# Substitutions in a minibinder against an eL8/eL30/eS12/Gadd45 domain protein

The target is a ribosomal protein eL8/eL30/eS12/Gadd45 domain-containing protein from Eubacteriales.

Target sequence: MQIEPLLGLIGLARRAGKLAVGEALTAELVAEGRARAIFLAEDVGEATRRKVMRHDARVPVFRLPCAKAELGRAVGFPDCAVCAMQDIGMAQAAAKKFADSSEENRLAAARVAQKKTRIDSRKGIKKDKKSRG

Starting binder, 86 residues: SEFERAVERLVAVLAELGLTEAELEGLREYLQIFYEEMSPEGQRLMTAGIRRLAERSRSGRINILDIVVSMSPEELERILREAAQQ

Computed backbone of the complex, before any changes:
Amino acid sequence: MQIEPLLGLIGLARRAGKLAVGEALTAELVAEGRARAIFLAEDVGEATRRKVMRHDARVPVFRLPCAKAELGRAVGFPDCAVCAMQDIGMAQAAAKKFADSSEENRLAAARVAQKKTRIDSRKGIKKDKKSRG
Amino acid sequence: SEFERAVERLVAVLAELGLTEAELEGLREYLQIFYEEMSPEGQRLMTAGIRRLAERSRSGRINILDIVVSMSPEELERILREAAQQ
């Protein structure tokens, strides 16, 4: 599997202002309830990984098959150990692409899909009554 | 397919704006995943909307990337309806 197109989607999210880069901004996005997926480089340090994994109960965490330097280049930094995506549609797209990389990521992708389904169902419930008729 | 052709037209415009090959592939995959989740009617509207965005953006003055990647499901539906207008 080529990693570059997968990282391109994360870079696209950064260009659109939909990506929090780094541990501190990721934590803020989670606290605000706006994080939809968190991405960790495969060579993230254990201390950082443990801190980020505290969010896993609330926000699916993916371990990307790429180094910090590779993720960093995709998002405009020398290194990036962690980043978070705040758009559910983009998170779903990324989740589908990373799901095949590991069982951990497959489970995380299922959680993103469930969240998107709940969001989509809530909109359907609140749609105009005539569309139900 | 008509969708793939519409996406490639949009990609060509965005390449002129300086997106990397990796970013353009990311966009293709993003749009494909969204497309596959739509009903056949939604797919036709999405295709028409993408085509219209690519055509209107050849001026090079609109920040089309921000429009495309900022879309929520609600905003996408609205843009697709407007694009399908006669």
């Amino acid at each position: 599997m080529q990693i570059e197109p997968l990282l391109g989607l994360i870079g696209l999210a950064r260009r659109a202002g939909k990506l929090a880069v780094g541990e501190a901004l990721t934590a803020e996005l989670v606290a605000e309830g706006r994080a939809r997926a968190i991405f960790l480089a495969e060579d993230v340090g254990e201390a950082t990984r443990r801190k980020v994994m505290r969010h896993d109960a609330r926000v699916p965490v993916f371990r990307l098959p790429c180094a910090k330097a590779e993720l960093g280049r995709a998002v405009g930094f020398p290194d990036c150990a962690v980043c978070a995506m705040q758009d559910i549609g983009m998170a779903q797209a990324a989740a589908k692409k990373f799901a095949d990389s590991s069982e951990e990521n497959r489970l995380a992708a299922a959680r993103v899909a469930q969240k998107k389904t709940r969001i989509d169902s809530r909109k359907g419930i609140k749609k105009d009554k005539k569309s139900r008729g | 397919s008509e969708f793939e052709r519409a996406v490639e037209r949009l990609v060509a415009v965005l390449a002129e704006l300086g997106l990397t090959e990796a970013e353009l592939e990311g966009l293709r995959e993003y749009l494909q995943i969204f497309y596959e989740e739509m009903s056949p009617e939604g797919q036709r509207l999405m295709t028409a909307g993408i085509r219209r965005l690519a055509e209107r953006s050849r001026s090079g003055r609109i920040n089309i990337l921000d429009i495309v990647v900022s879309m929520s499901p609600e905003e996408l539906e609205r843009i697709l309806r407007e694009a399908a207008q006669q």

The target's site is mostly helical, with nonpolar Pro5, Leu9, Leu12, Ala16, Met90 and Ala93 among basic Arg15, Lys96, Lys97 and Lys123. The binder's helix 2 makes most of the starting contacts.

All structures and changes in binding are computational predictions, not measurements. Each variant is made from, and compared with, the incumbent, the best design so far. Substitutions are always in the binder.

## Leucine 10 to alanine, isoleucine 33 to valine, proline 73 to serine

This variant ranks higher and becomes the incumbent. In helix 2, the smaller Val33 keeps target Ala93 and Lys96 but loses Lys97. Ser73, in helix 5, newly grazes target Asp87 and Gly89, while position 10 makes no lasting contact. The three effects cannot be separated.

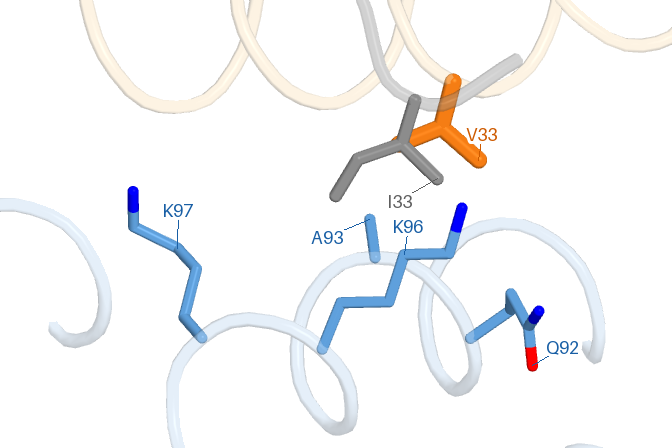
Isoleucine 33 (gray) to valine (orange), with target Ala93, Lys96 and Lys97 in blue. Dashes in these pictures mark polar contacts in a single prediction; the text follows the consensus of the predictions, so the two can differ.

## Glutamate 41 to serine, valine 68 to leucine, glutamate 77 to arginine

The ranking is about the same, so the incumbent stays. None of these positions steadily touches the target, before or after, although the pose shifts and binder Tyr30 meets target Leu9.

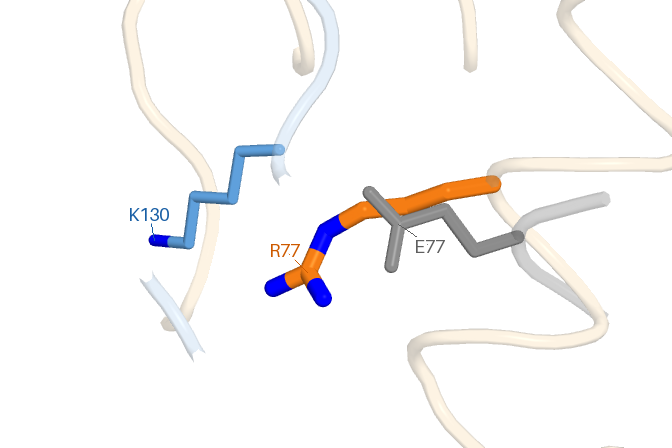
Glutamate 77 to arginine with target Lys130, the old binder overlaid on the new pose.

## Leucine 19 to serine

Serine ranks lower and is dropped. Leu19, in a loop, rests against target Arg15. A small polar side chain may fail to cover the arginine's nonpolar stem, but the variant cannot be placed reliably enough to tell.

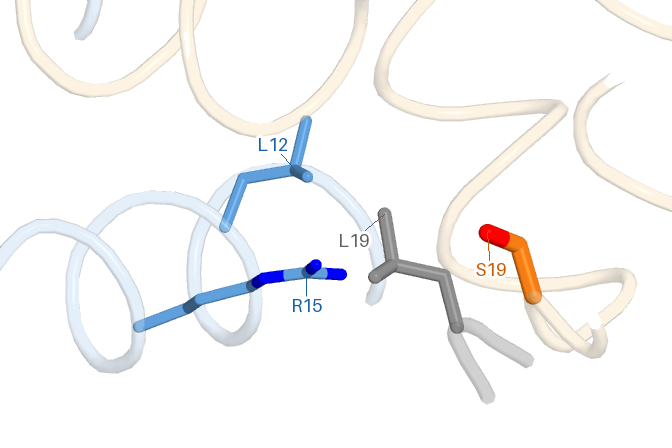
Leucine 19 to serine, with target Leu12 and Arg15.

## Leucine 24 to alanine, valine 69 to leucine

The pair ranks far higher and is carried forward. In helix 4, Val69 touches target Ala16, and the longer leucine also reaches Arg15. Position 24 has no steady contact. Elsewhere, binder Glu23 gains target Leu12 and binder Ser73 hydrogen-bonds to the target's Gly89 backbone, while binder Glu37 loses a salt bridge to target Lys116. Leucine's reach plausibly helps, though Ala24 may contribute indirectly.

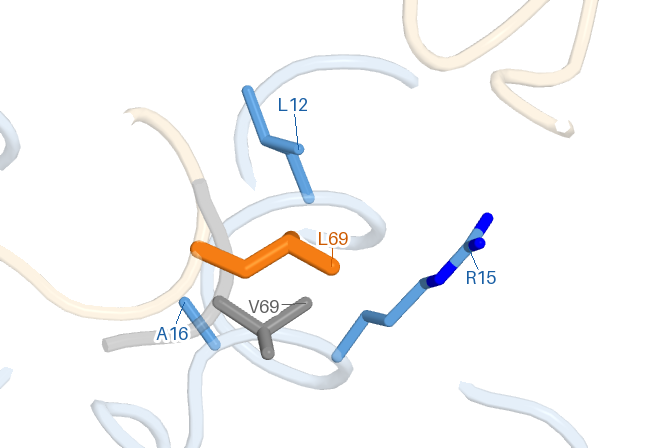
Valine 69 to leucine, with target Leu12, Arg15 and Ala16.

## Leucine 69 to tryptophan, glutamate 74 to tyrosine

This variant ranks far lower and is discarded. Trp69 adds contact with target Leu12. In helix 5, Tyr74 replaces a salt bridge to target Lys123 with packing against Lys123 and Ile125. The lost charge or the added bulk may outweigh the extra contact.

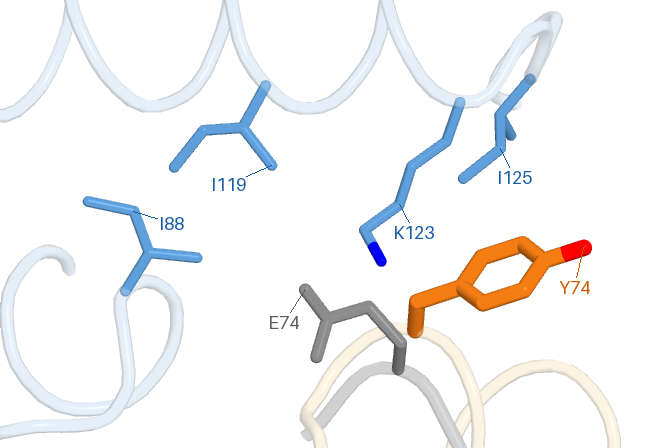
Glutamate 74 to tyrosine, with target Lys123 and Ile125.

## Glutamate 23 to aspartate, phenylalanine 34 to threonine

These helix 2 substitutions rank far lower and are dropped. Asp23 retains target Leu12 and the salt bridge to Arg15, but Thr34 loses phenylalanine's light touch on target Gly89 and Lys116. A hydrogen bond from the binder's Gly18 backbone to target Arg15 also disappears, perhaps because the shorter acid holds the arginine differently.

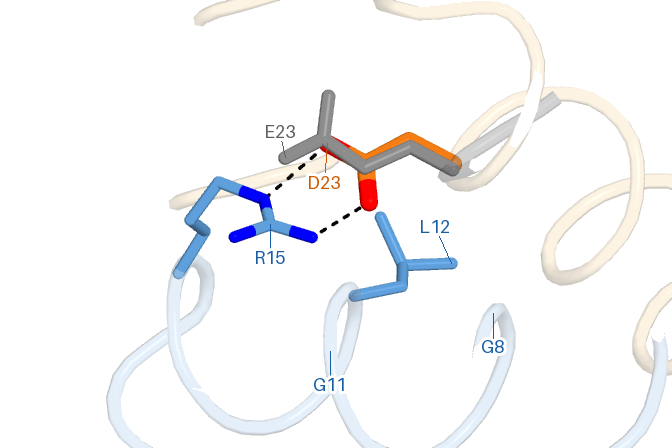
Glutamate 23 to aspartate, with target Leu12 and Arg15.

## Leucine 19 to glutamine, serine 72 to tyrosine

The incumbent stays, as this variant ranks far lower. Both original loop residues make only glancing contacts, Leu19 with target Leu12 and Arg15, and Ser72 with target Lys18 and Asp87. No dependable pose emerges. A polar residue at 19 is again suspect, but so is the bulky tyrosine.

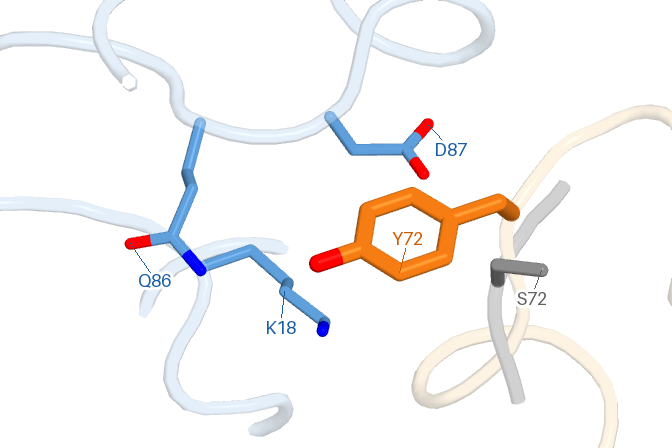
Serine 72 to tyrosine, with target Lys18 and Asp87.

## Glutamate 29 to valine

Valine ranks higher and is kept. Glu29, in helix 2, touches target Pro5 and forms a salt bridge with Lys97; valine keeps only the packing against Lys97. Exposed salt bridges compete with water, so nonpolar contact with the lysine's stem may be worth more here.

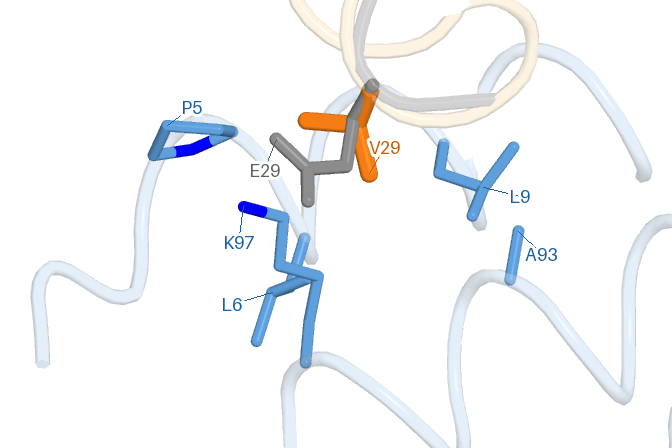
Glutamate 29 to valine, with target Pro5 and Lys97.

## Glutamate 25 to phenylalanine, glutamate 37 to tryptophan, serine 73 to tyrosine

Together these rank far lower and are discarded. Position 25 still touches target Pro5. Trp37 gives up a hydrogen bond to target Gln92 and a salt bridge to Lys96, lying against Lys116 and Lys126 instead. Tyr73 trades hydrogen bonds with target Asp87 and Gly89 for others with Lys116 and Asp120. The new contacts apparently compensate poorly.

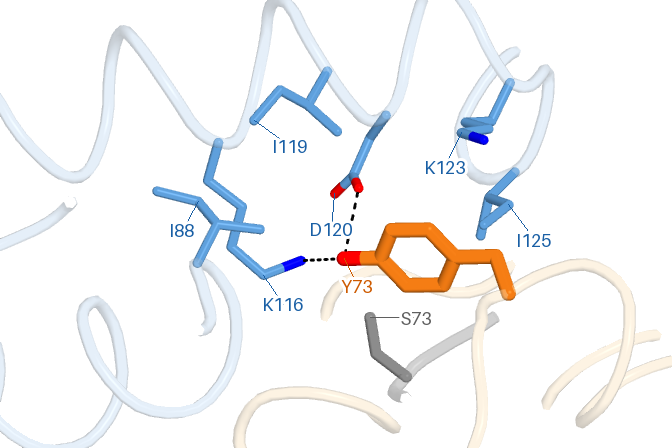
Serine 73 to tyrosine with target Lys116, Asp120 and Ile125, the old binder overlaid on the new pose.

## Alanine 22 to serine

Serine ranks about level and is not adopted. In helix 2, alanine brushes target Gly8, and serine adds equally faint contacts with Glu4 and Leu7, probably too marginal to matter.

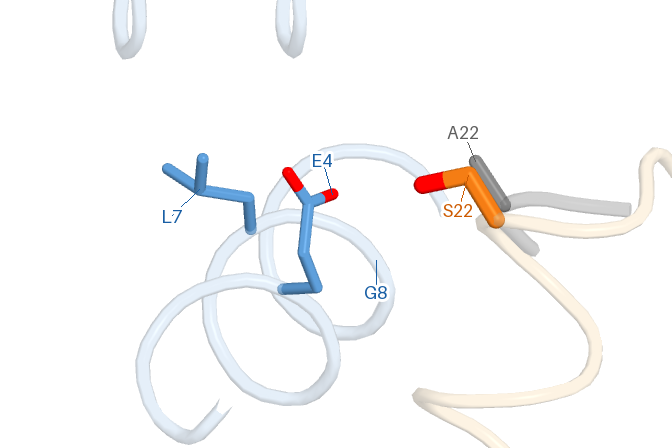
Alanine 22 to serine, with target Glu4, Leu7 and Gly8.

## Valine 29 to glutamate, glutamate 37 to serine

The variant ranks lower and is set aside. Glu29 regains its salt bridge to target Lys97, while Ser37 loses target Gln92 and Lys96, and binder Glu36 pairs with that lysine instead. Glutamate already ranks below valine at 29, so the cost of Ser37 is uncertain.

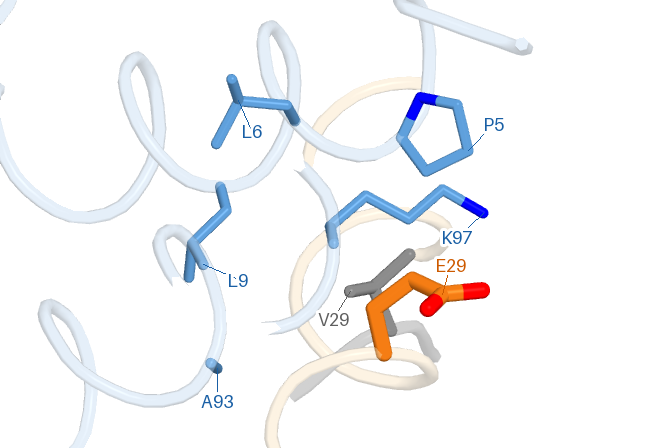
Valine 29 to glutamate, with target Pro5 and Lys97.

## Valine 29 to glutamate, valine 33 to isoleucine, leucine 69 to valine

These reversions rank far lower, leaving the incumbent in place. Position 29 moves from target Lys97 to Pro5, while 33 and 69 keep their partners. The contacts alone do not explain so large a fall.

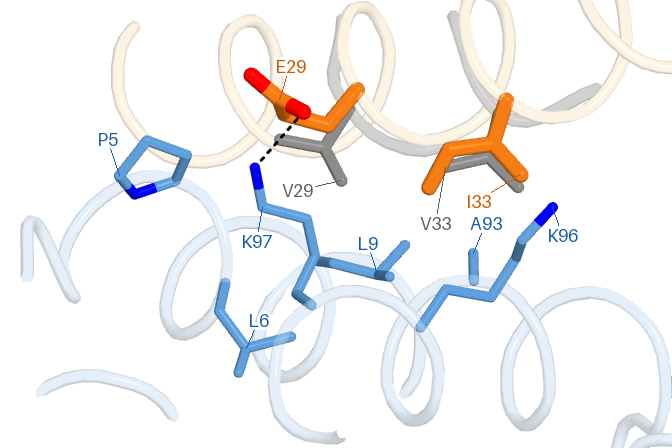
Valine 33 to isoleucine and valine 29 to glutamate, with target Pro5, Ala93, Lys96 and Lys97.

## Serine 1 to aspartate, glycine 26 to alanine, valine 33 to serine

This combination ranks far lower and is dropped. Its pose is uncertain. Ser1 has no steady contact, but Gly26 skims target Pro5, Gly8 and Leu9, where a methyl group might not fit. Ser33 also removes nonpolar surface facing target Ala93 and Lys96.

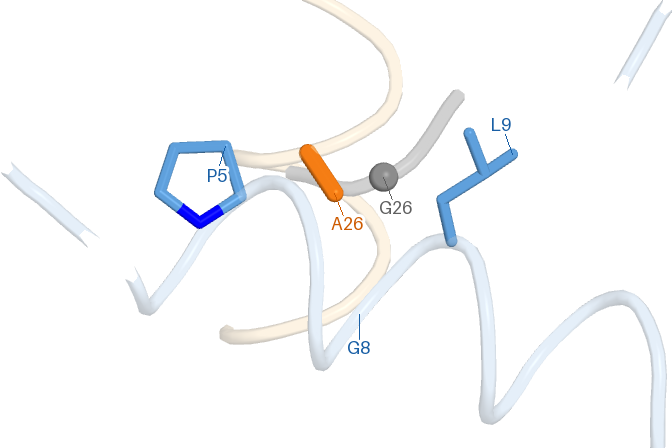
Glycine 26 to alanine, with target Pro5, Gly8 and Leu9.

## Tyrosine 30 to proline

Proline ranks far lower and is discarded. Tyr30 lies against target Gly89, Met90 and Ala93, whereas the variant has no reliable placement. Lacking a backbone amide hydrogen, proline probably disrupts helix 2.

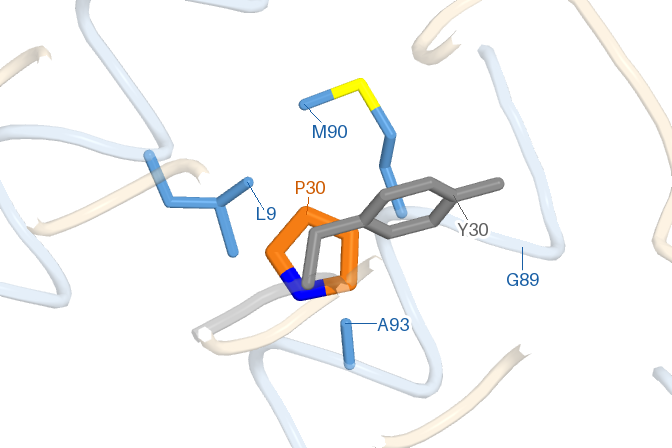
Tyrosine 30 to proline, with target Gly89, Met90 and Ala93.

## Serine 39 to histidine

Histidine leaves the ranking essentially unchanged, and the incumbent stands. Neither residue at this loop position makes lasting contact with the target.

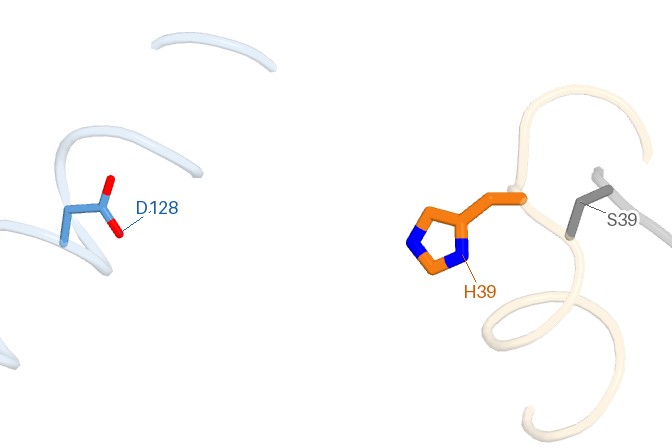
Serine 39 to histidine, with target Asp128.

## Methionine 71 to histidine

This substitution ranks higher and joins the incumbent. Both loop residues hydrogen-bond to target Lys18 through their backbone, so that contact does not explain the gain. Binder Phe34 now settles against target Gly89, suggesting an indirect effect.

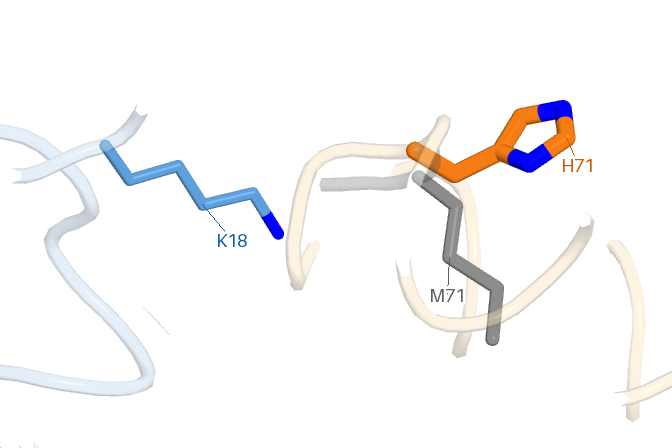
Methionine 71 to histidine, with target Lys18.

## Glutamate 25 to alanine, tyrosine 30 to valine

The pair ranks higher and is retained. Ala25 preserves contact with target Pro5. Val30 keeps target Ala93 but exchanges Gly89 and Met90 for Leu9. Compact nonpolar residues may suit this hydrophobic patch, though neither substitution is tested alone.

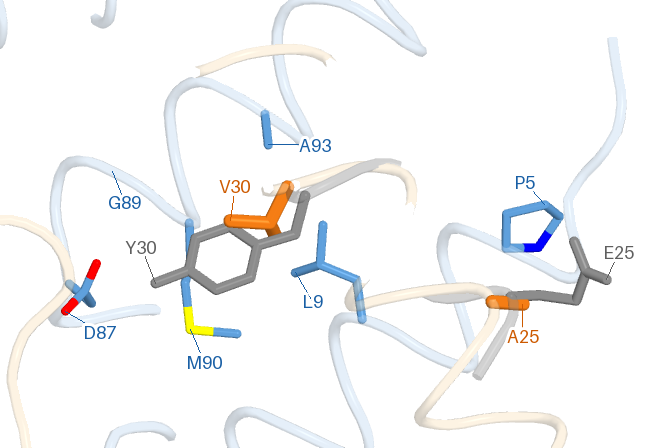
Tyrosine 30 to valine and glutamate 25 to alanine, with target Pro5, Leu9 and Ala93.

## Glutamate 37 to alanine, serine 73 to aspartate

This variant ranks far lower and is not kept. Ala37 loses the bonds to target Gln92 and Lys96. Asp73 forfeits serine's hydrogen bonds to target Asp87 and Gly89 and puts a negative charge beside Asp87. Either change could be costly.

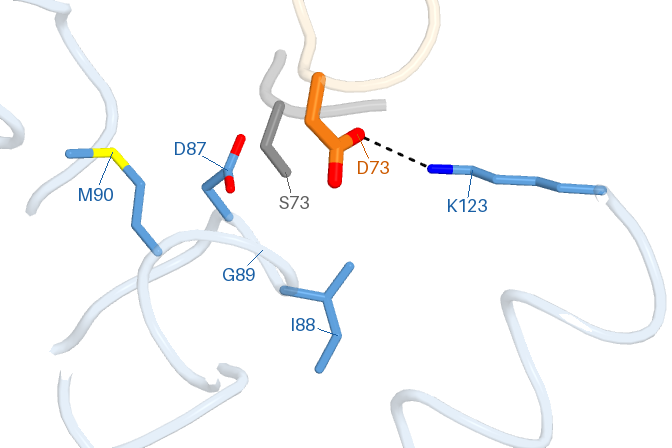
Serine 73 to aspartate, with target Asp87 and Gly89.

## The final design and what the target favors

The best design comes from the variant introducing Ala25 and Val30, and it ranks far higher than the start. It also carries Ala10, Ala24, Val29, Val33, Leu69, His71 and Ser73, and its interface is predicted with confidence.

Final sequence: SEFERAVERAVAVLAELGLTEAEAAGLRVVLQVFYEEMSPEGQRLMTAGIRRLAERSRSGRINILDIVLSHSSEELERILREAAQQ

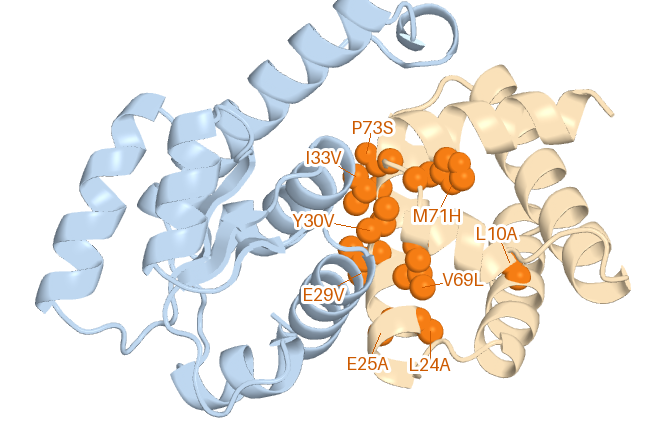
The final complex, with the target pale blue, the binder pale orange and side chains that differ from the start as orange spheres.

The predictions favor compact nonpolar side chains at binder positions 25, 29, 30 and 33, facing target Pro5, Leu9, Ala93, Lys96 and Lys97. Leucines at 27 and 69 extend that surface over target Leu12, Arg15 and Ala16.

Around this patch, the favored design pairs binder Glu23, Glu37 and Glu74 with target Arg15, Lys96 and Lys123, respectively. A small, neutral Ser73 hydrogen-bonds to target Asp87 and Gly89, and histidine is preferred to methionine at 71.

The predictions argue against proline at 30, serine at 19 and glutamate at 29. Less certainly, because these changes come in combinations, they disfavor large aromatics at 37, 69 and 73, the loss of Glu37, and an acid beside target Asp87.